Fitting a minibinder to an anti-sigma F factor antagonist

The site on this target poses a problem of mixed chemistry: leucines and a valine on its helices lie close to charged lysines and small polar serines. A binder has to cover the greasy side chains while leaving the polar ones with partners or access to water. The target is an anti-sigma F factor antagonist from Syntrophomonadaceae, possibly just one domain of it, and the binder has 70 residues. Every structure and binding outcome here is computed, with nothing measured.

Target sequence: MRLDMRVIKDTLMVKIDGDVDMLVAEQLRQEIDRVIRVKNIKNLILDMEGVTFMDSAGLGVVLGRYKKIAATGGNMYIVRAKPVVKNILELSGVNKLVTVCATEKEIINL

Starting binder: SEEVDMIAEAEGKAYVFEVEAKNKSVKELEKELVDKFKEFVKENGLKLDKKYPFTLLLPNGKLVKGTVEN

Predicted structure:
């Protein structure tokens, strides 16, 4: 799994390349949480163009970041999710908590 | 250190609940999470006589779907 991170003001964009599953869940969690704390991030965007598989461990990381961001009044988004990822987000109900957009251009006030 | 999340739906909205997974069966985890959801329903003036769909996110990578009901 490879991560590319960019910070613009209080928004963190994380581009994920690879599967988001139980093998990488803890690493993904720790790397995102470190940047959120160090950079005082309020908004989180996960770019999932490079993600072709996600299981419940991966969904748990997404939910954990959602809870952390929501607790400070911030917003969380998933962009560029492929159909298989959109399906798991819908099946789990995560898409009703985390806003799913085609691209970050659809996110108001970034 | 390990947590199990439940996503439950009520009145068109989704809510998330969590419990510690250590030394608990799936049945025990479900019961604890369902009990948390029932308390939330009562505190927010929702009716418990409705059926509420939920999804558990298990540590083994699997999803378990169910319904909270009387």
């Amino acid at each position: 799994m490879r991560l590319d991170m960019r910070v613009i003001k209080d928004t963190l964009m994380v581009k994920i390349d690879g599967d988001v599953d139980m093998l990488v869940a803890e690493q993904l969690r720790q790397e995102i949480d470190r940047v959120i704390r160090v950079k005082n991030i309020k908004n989180l965007i996960l770019d999932m163009e490079g993600v072709t598989f996600m299981d419940s461990a991966g969904l748990g990381v997404v939910l954990g970041r959602y809870k952390k961001i929501a607790a400070t009044g911030g917003n969380m988004y998933i962009v560029r999710a492929k159909p298989v990822v959109k399906n798991i987000l819908e099946l789990s109900g995560v898409n009703k908590l985390v806003t799913v957009c085609a691209t970050e251009k659809e996110i108001i006030n970034l | 250190s390990e947590e199990v999340d439940m996503i439950a739906e009520a009145e068109g909205k989704a809510y998330v609940f969590e419990v510690e997974a250590k030394n608990k069966s799936v049945k025990e985890l479900e019961k604890e999470l369902v009990d948390k959801f029932k308390e939330f329903v009562k505190e927010n003036g929702l009716k418990l006589d409705k059926k509420y769909p939920f999804t558990l996110l298990l540590p083994n990578g699997k999803l378990v779907k169910g319904t909270v009901e009387n």

The starting binder meets the site with its beta strands. Each round tests a mutation on the parent, the best design so far, which is replaced only when a variant is predicted to beat it.

Is the variant with alanine in place of Lys36, on the binder's helix, predicted to bind more strongly?

Result: No, it appears comparable. Neither the long, charged lysine nor the small alanine keeps any contact with the target, so the interface has little to lose or gain.

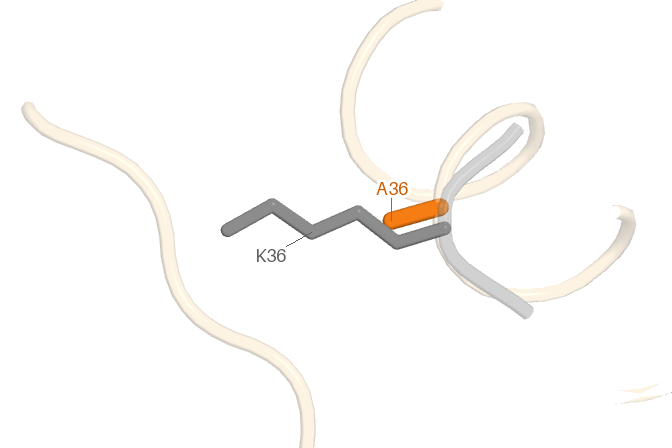
Alanine in place of Lys36, with the old side chain gray and the new one orange; target residues, blue in these close-ups, are too distant to appear here. The close-ups each come from a single predicted structure, whose polar contacts are dashed; only those that persist from model to model count as bonds in the text.

Would leucine in place of Ile7, on the binder's first strand, be a gain or a loss?

Result: A predicted loss. Ile7 rests against the target's Leu63, Gly93, Val94 and Leu97, whereas the leucine variant cannot be placed reliably on the target. The two residues are equally large, so shape probably matters: isoleucine branches nearer the backbone, which suits a strand and may fit this patch better.

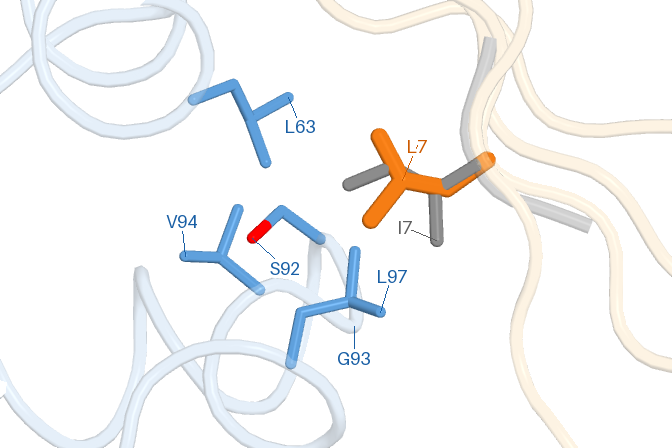
Leucine in place of Ile7, with target Leu63, Gly93, Val94 and Leu97.

What affinity change is expected from isoleucine in place of Leu29, on the binder's helix?

Result: None to speak of in the prediction. Neither residue has a lasting contact with the target, and away from the interface this shift in branching seems to be tolerated.

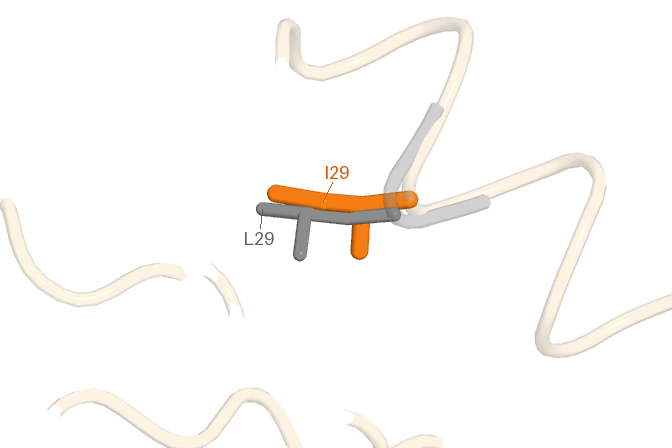
Isoleucine in place of Leu29, with no target residue near enough to draw.

Which way does glutamine in place of Leu57, on the binder's third strand, shift affinity?

Result: Downward; predicted affinity drops steeply. Leu57 lies against the target's Leu59 and Leu63, and with glutamine no dependable binding arrangement emerges. An amide here would likely give up its water and find no hydrogen-bond partner among the leucines.

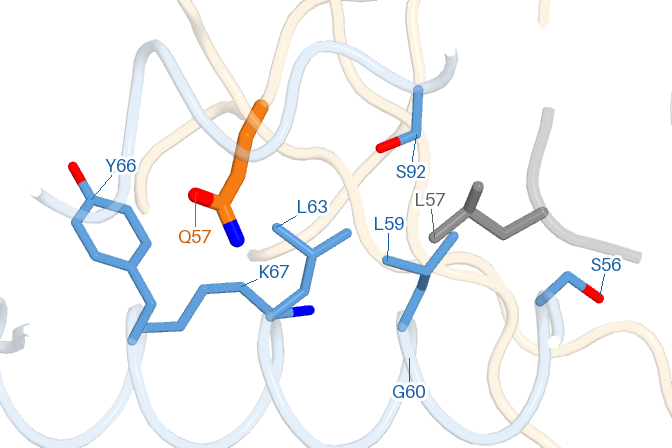
Glutamine in place of Leu57, laid onto the parent's pose, with target Ser56, Leu59, Leu63 and Ser92.

Does tyrosine in place of Thr55, also on the third strand, improve on the parent?

Result: No, it is predicted to be a step backward. The compact threonine touches the target's Ser92, while the tyrosine variant's position is uncertain. There may be too little room for a ring, or the strand may miss threonine's branched shape.

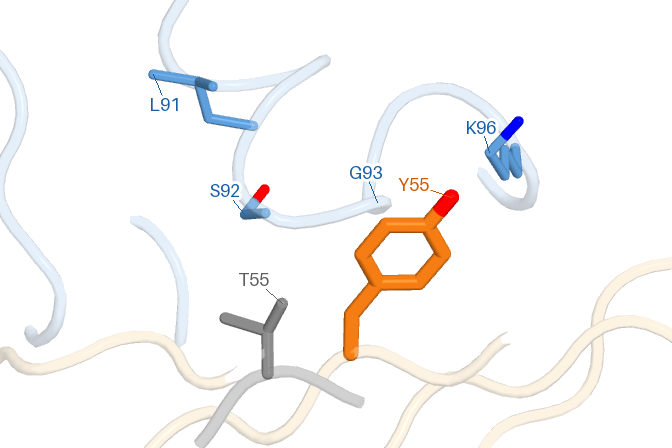
Tyrosine in place of Thr55, with target Leu91, Ser92, Gly93 and Lys96.

Is the variant with tyrosine in place of Asp5, on the first strand, predicted to bind more strongly?

Result: Yes, it appears to bind far more strongly. Asp5 touches the target's Leu63 and forms a salt bridge with its Lys67. Tyrosine gives up that bridge and spreads across target Gly60, Leu63 and Gly64. Glycines leave a helix backbone exposed, and a flat ring plausibly covers that surface much better than a small carboxylate.

Other contacts appear too: binder Val16 now reaches target Tyr66 and Leu97, and binder Leu57 reaches target Ser56. The Tyr5 variant becomes the parent.

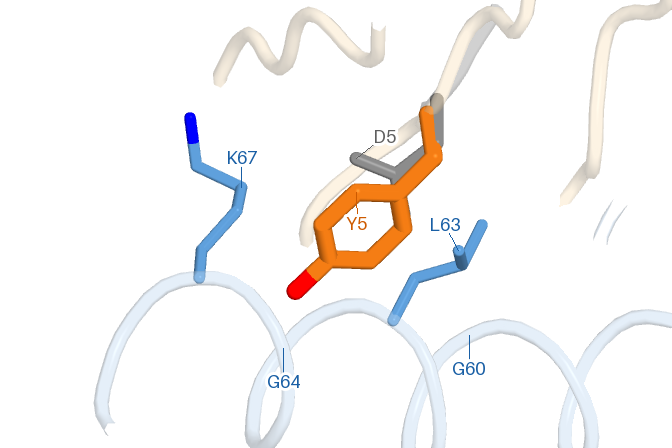
Tyrosine in place of Asp5, with target Gly60, Leu63, Gly64 and Lys67.

Would lysine in place of Ala14, on the binder's second strand, be a gain or a loss?

Result: A large predicted loss. Ala14 tucks against the target's Lys96 and Leu97, and the lysine variant finds no convincing placement. Crowding and repulsion could both contribute, since a long, positive side chain replaces a methyl group beside a target lysine.

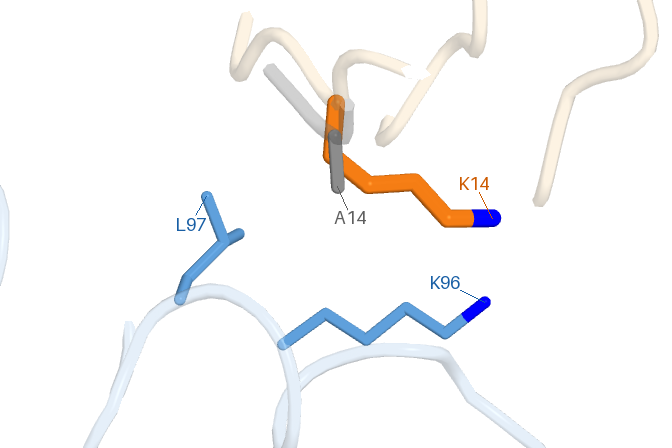
Lysine in place of Ala14, with target Lys96 and Leu97.

What affinity change is expected from lysine in place of Glu3, early in the first strand?

Result: A predicted decrease. Neither residue holds on to the target, yet binder Val16 loses target Tyr66 and binder Leu57 loses target Leu63. The charge reversal might act at a distance, perhaps through the target's nearby Arg29, but no direct contact establishes that.

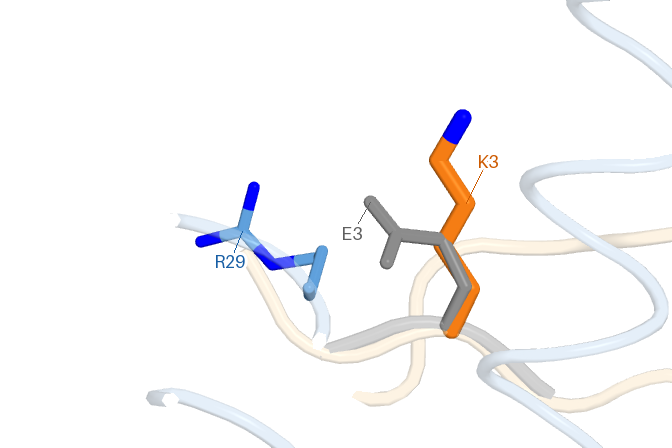
Lysine in place of Glu3, with target Arg29.

Which way does isoleucine in place of Leu58, on the third strand, shift affinity?

Result: Neither way; predicted affinity is about unchanged. Both residues hydrogen-bond to the target's Ser56 through their backbone, which probably explains why the side chain can change. Nearby, binder Leu63 picks up target Ser92, while binder Leu57 lets go of target Ser56.

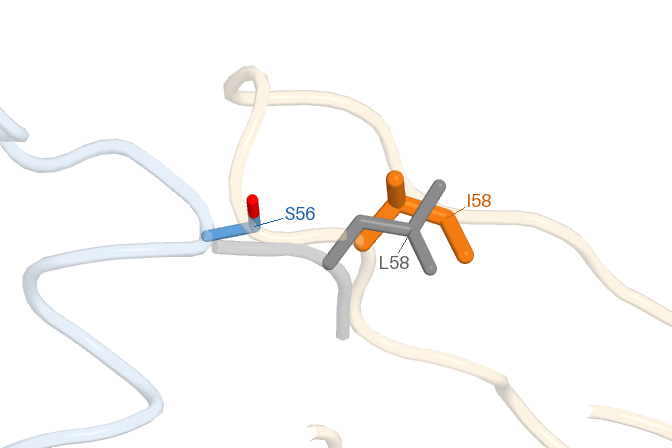
Isoleucine in place of Leu58, with target Ser56.

Does phenylalanine in place of the binder's Leu63, on its fourth strand, improve on the parent?

Result: No, the prediction is a step backward. The leucine touches the target's Ser56 and Leu91. Phenylalanine keeps Ser56 and adds Leu59 and Ser92, but loses Leu91. The rigid ring may fit this corner less comfortably, despite its new neighbors.

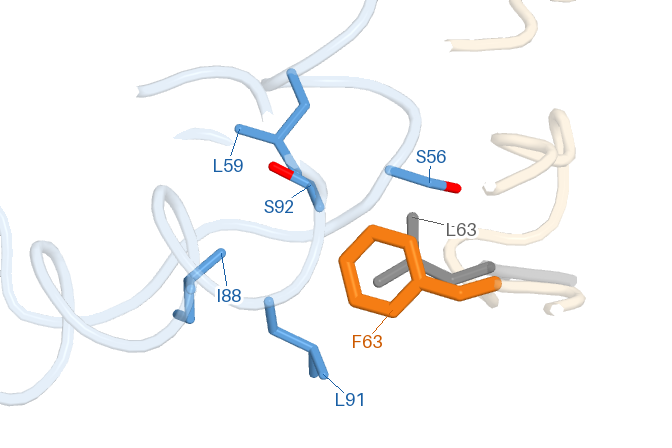
Phenylalanine in place of binder Leu63, with target Ser56, Leu59, Leu91 and Ser92.

Is the variant with leucine in place of Tyr5, on the first strand, predicted to bind more strongly?

Result: No, it appears to bind far more weakly. Tyrosine covers the target's Gly60, Leu63 and Gly64, while leucine leaves the complex without a trustworthy model. With both aspartate and leucine trailing tyrosine, the broad, flat ring seems to matter more than simple greasiness.

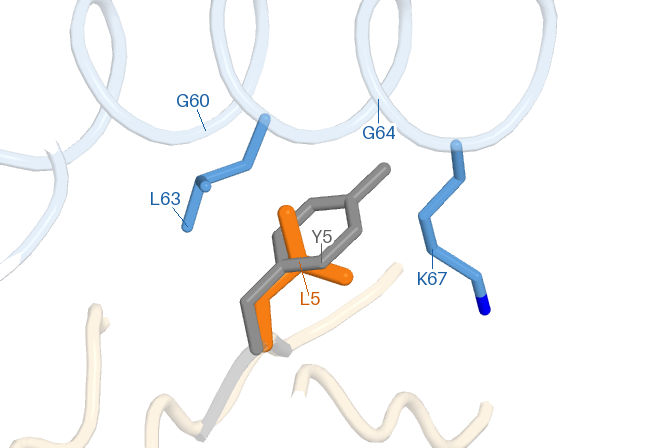
Leucine in place of Tyr5, with target Gly60, Leu63, Gly64 and Lys67.

Would arginine in place of Glu9, further along that strand, be a gain or a loss?

Result: A loss, as modelled. Glu9 lies against the target's Lys96 and forms a salt bridge with it. Arginine still touches that lysine but brings two positive charges together, so repulsion likely replaces attraction.

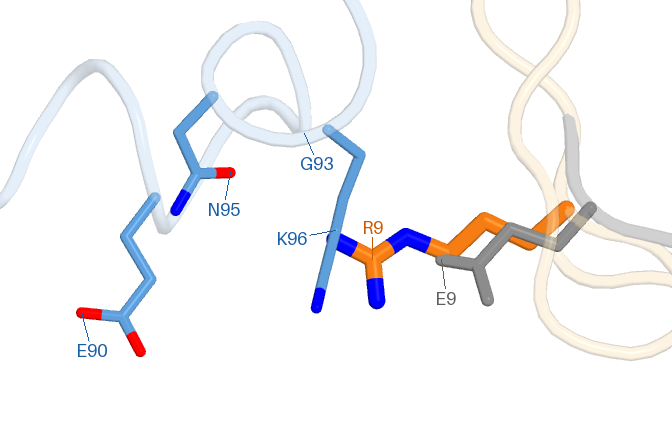
Arginine in place of Glu9, with target Gly93, Asn95 and Lys96.

What affinity change is expected from tyrosine in place of Ser1, at the binder's N terminus?

Result: A computed decrease. Neither serine nor tyrosine stays in touch with the target, so the contacts leave this outcome unexplained.

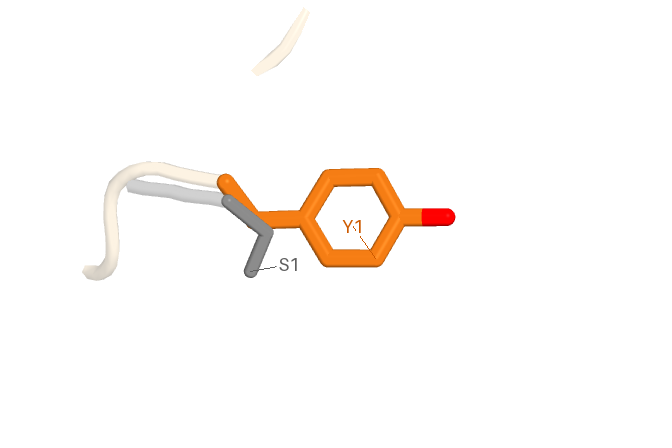
Tyrosine in place of Ser1, with no target residue near enough to draw.

Which way does phenylalanine in place of Gly61, on the fourth strand, shift affinity?

Result: Downward; predicted affinity drops. The glycine's backbone hydrogen-bonds to the target's Ser56, including a backbone-to-backbone bond. Phenylalanine gives this up and leans on target Phe53 and Asp55. Binder Lys62 also loses its hydrogen bond to Ser56, and binder Leu57 slips off target Ser56 and Leu63, although binder Leu63 gains target Ser92. Glycine probably allows a close backbone approach that a bulky residue prevents.

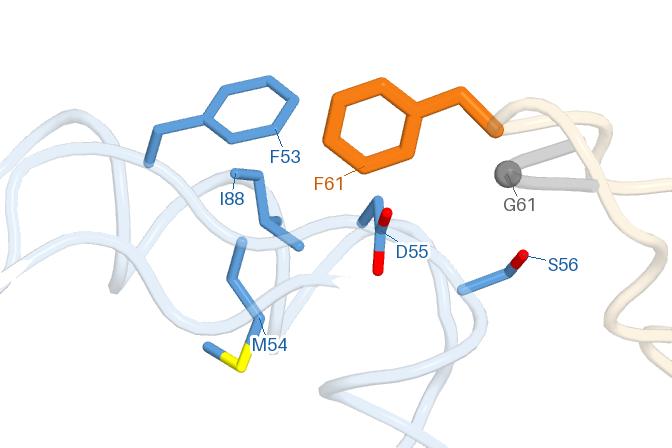
Phenylalanine in place of Gly61, with the parent laid onto the new pose beside target Phe53, Asp55 and Ser56.

Does leucine in place of Asn60, in the loop before that strand, improve on the parent?

Result: No, it is predicted to be on par. Asparagine only grazes the target's Met22, whereas leucine settles against it. Meanwhile, binder Gly61 loses its backbone-to-backbone bond with target Ser56, so the two changes may cancel.

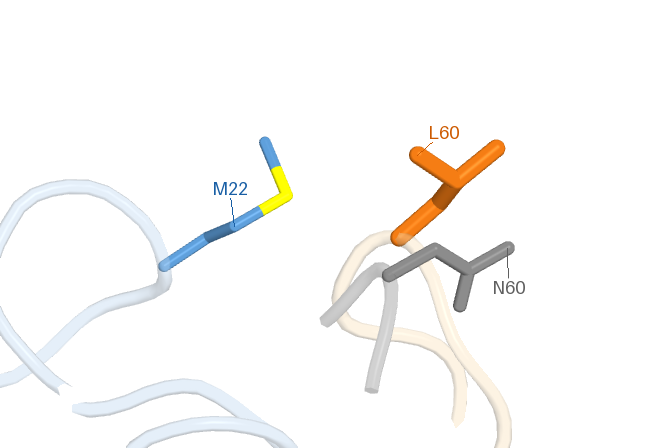
Leucine in place of Asn60, with target Met22.

Is the variant with tryptophan in place of Ser1, at the N terminus, predicted to bind more strongly?

Result: No, it appears to bind more weakly. Unlike the parent's serine, tryptophan reaches the target's Met22, and binder Leu63 gains target Ser92. These additions do not account for the decline. Both aromatics tried at this terminus fare worse than serine, whether or not they touch the target.

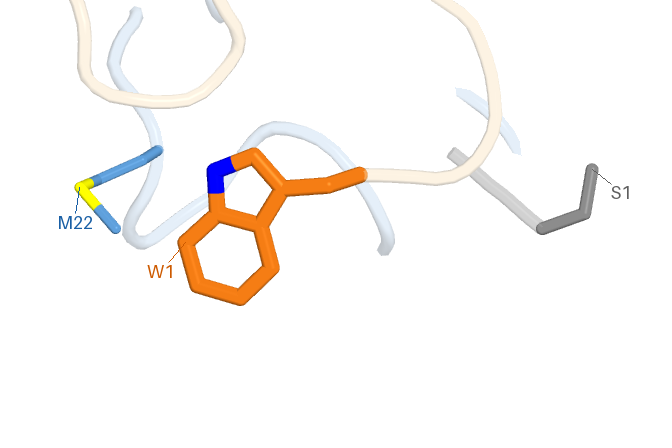
Tryptophan in place of Ser1, with the parent laid onto the new pose beside target Met22.

Would tyrosine in place of the binder's Leu63, on the fourth strand, be a gain or a loss?

Result: A predicted loss. Tyrosine keeps the target's Ser56 and trades its Leu91 for Leu59, while binder Thr55 loses target Ser92. Phenylalanine also gave up Leu91, which suggests that the trouble lies with the ring rather than the hydroxyl.

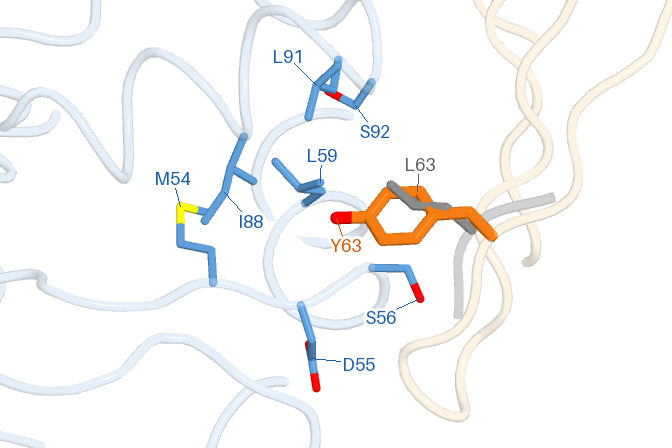
Tyrosine in place of binder Leu63, with target Ser56, Leu59, Leu91 and Ser92.

What affinity change is expected from phenylalanine in place of Leu57, on the third strand?

Result: A large predicted increase. Phenylalanine keeps the leucine's contacts with target Ser56, Leu59 and Leu63 and extends to Ser92 and Val94. Given glutamine's poor showing, this looks like a nonpolar hollow that leucine only partly fills.

Elsewhere, binder Tyr5 gains target Lys67, while binder Glu18 loses its salt bridge to that lysine and binder Thr55 leaves target Ser92. The better filling apparently outweighs these losses, and Phe57 joins Tyr5 in the new parent.

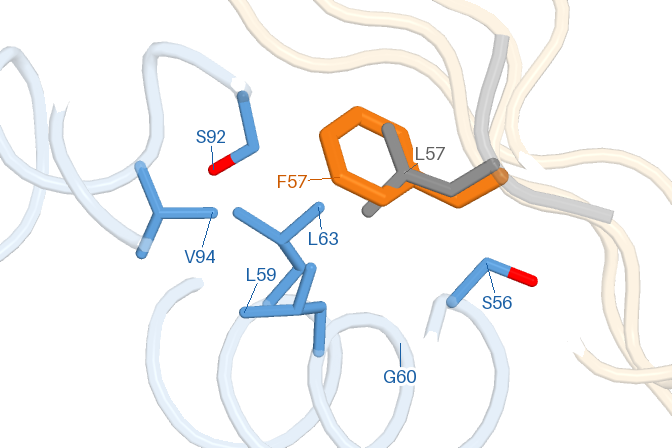
Phenylalanine in place of Leu57, with target Ser56, Leu59, Leu63, Ser92 and Val94.

Which way does alanine in place of Val41, on the binder's helix, shift affinity?

Result: Neither way; predicted affinity stays about the same. Neither side chain engages the target, so trimming this one seems to matter little, and the parent keeps its valine.

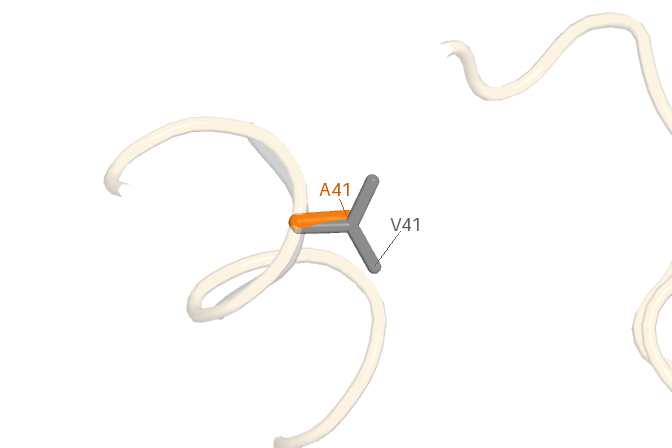
Alanine in place of Val41, with no target residue near enough to draw.

The best design overall carries tyrosine in place of Asp5 and phenylalanine in place of Leu57. It is predicted to bind far better than the starting binder, with a confidently modelled interface.

Final binder: SEEVYMIAEAEGKAYVFEVEAKNKSVKELEKELVDKFKEFVKENGLKLDKKYPFTLFLPNGKLVKGTVEN

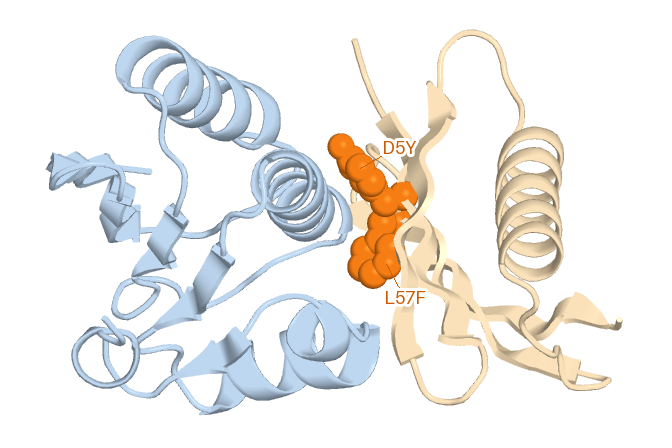
The final complex, with the target pale blue, the binder pale orange and the changed side chains, Tyr5 and Phe57, as orange spheres.

For this target, the predictions favor a well-fitted nonpolar cover around its Leu63. Binder position 5 does best with a flat aromatic over target Gly60 and Gly64, and position 57 with a large nonpolar ring reaching from target Leu59 to Val94. Binder Ile7, whose branching seems to matter, sits against target Val94 and Leu97. Binder Val16 completes the cover against target Tyr66 and Leu97, though no alternative is tested there.

Around that center, the predictions favor an acid at binder position 9 and a small side chain at 14, both facing target Lys96. They also favor glycine at binder position 61, whose backbone joins those of Leu58 and Lys62 in hydrogen bonding to target Ser56. Salt bridges to target Lys67 look expendable when better packing comes in exchange.

The changes that the predictions disfavor are positive charge at binder positions 3, 9 and 14, a polar amide at 57, leucine at 5 or 7, and aromatic rings at 1, 55, 61 and 63. On this surface, a ring appears to help only where the target offers a shape to match it.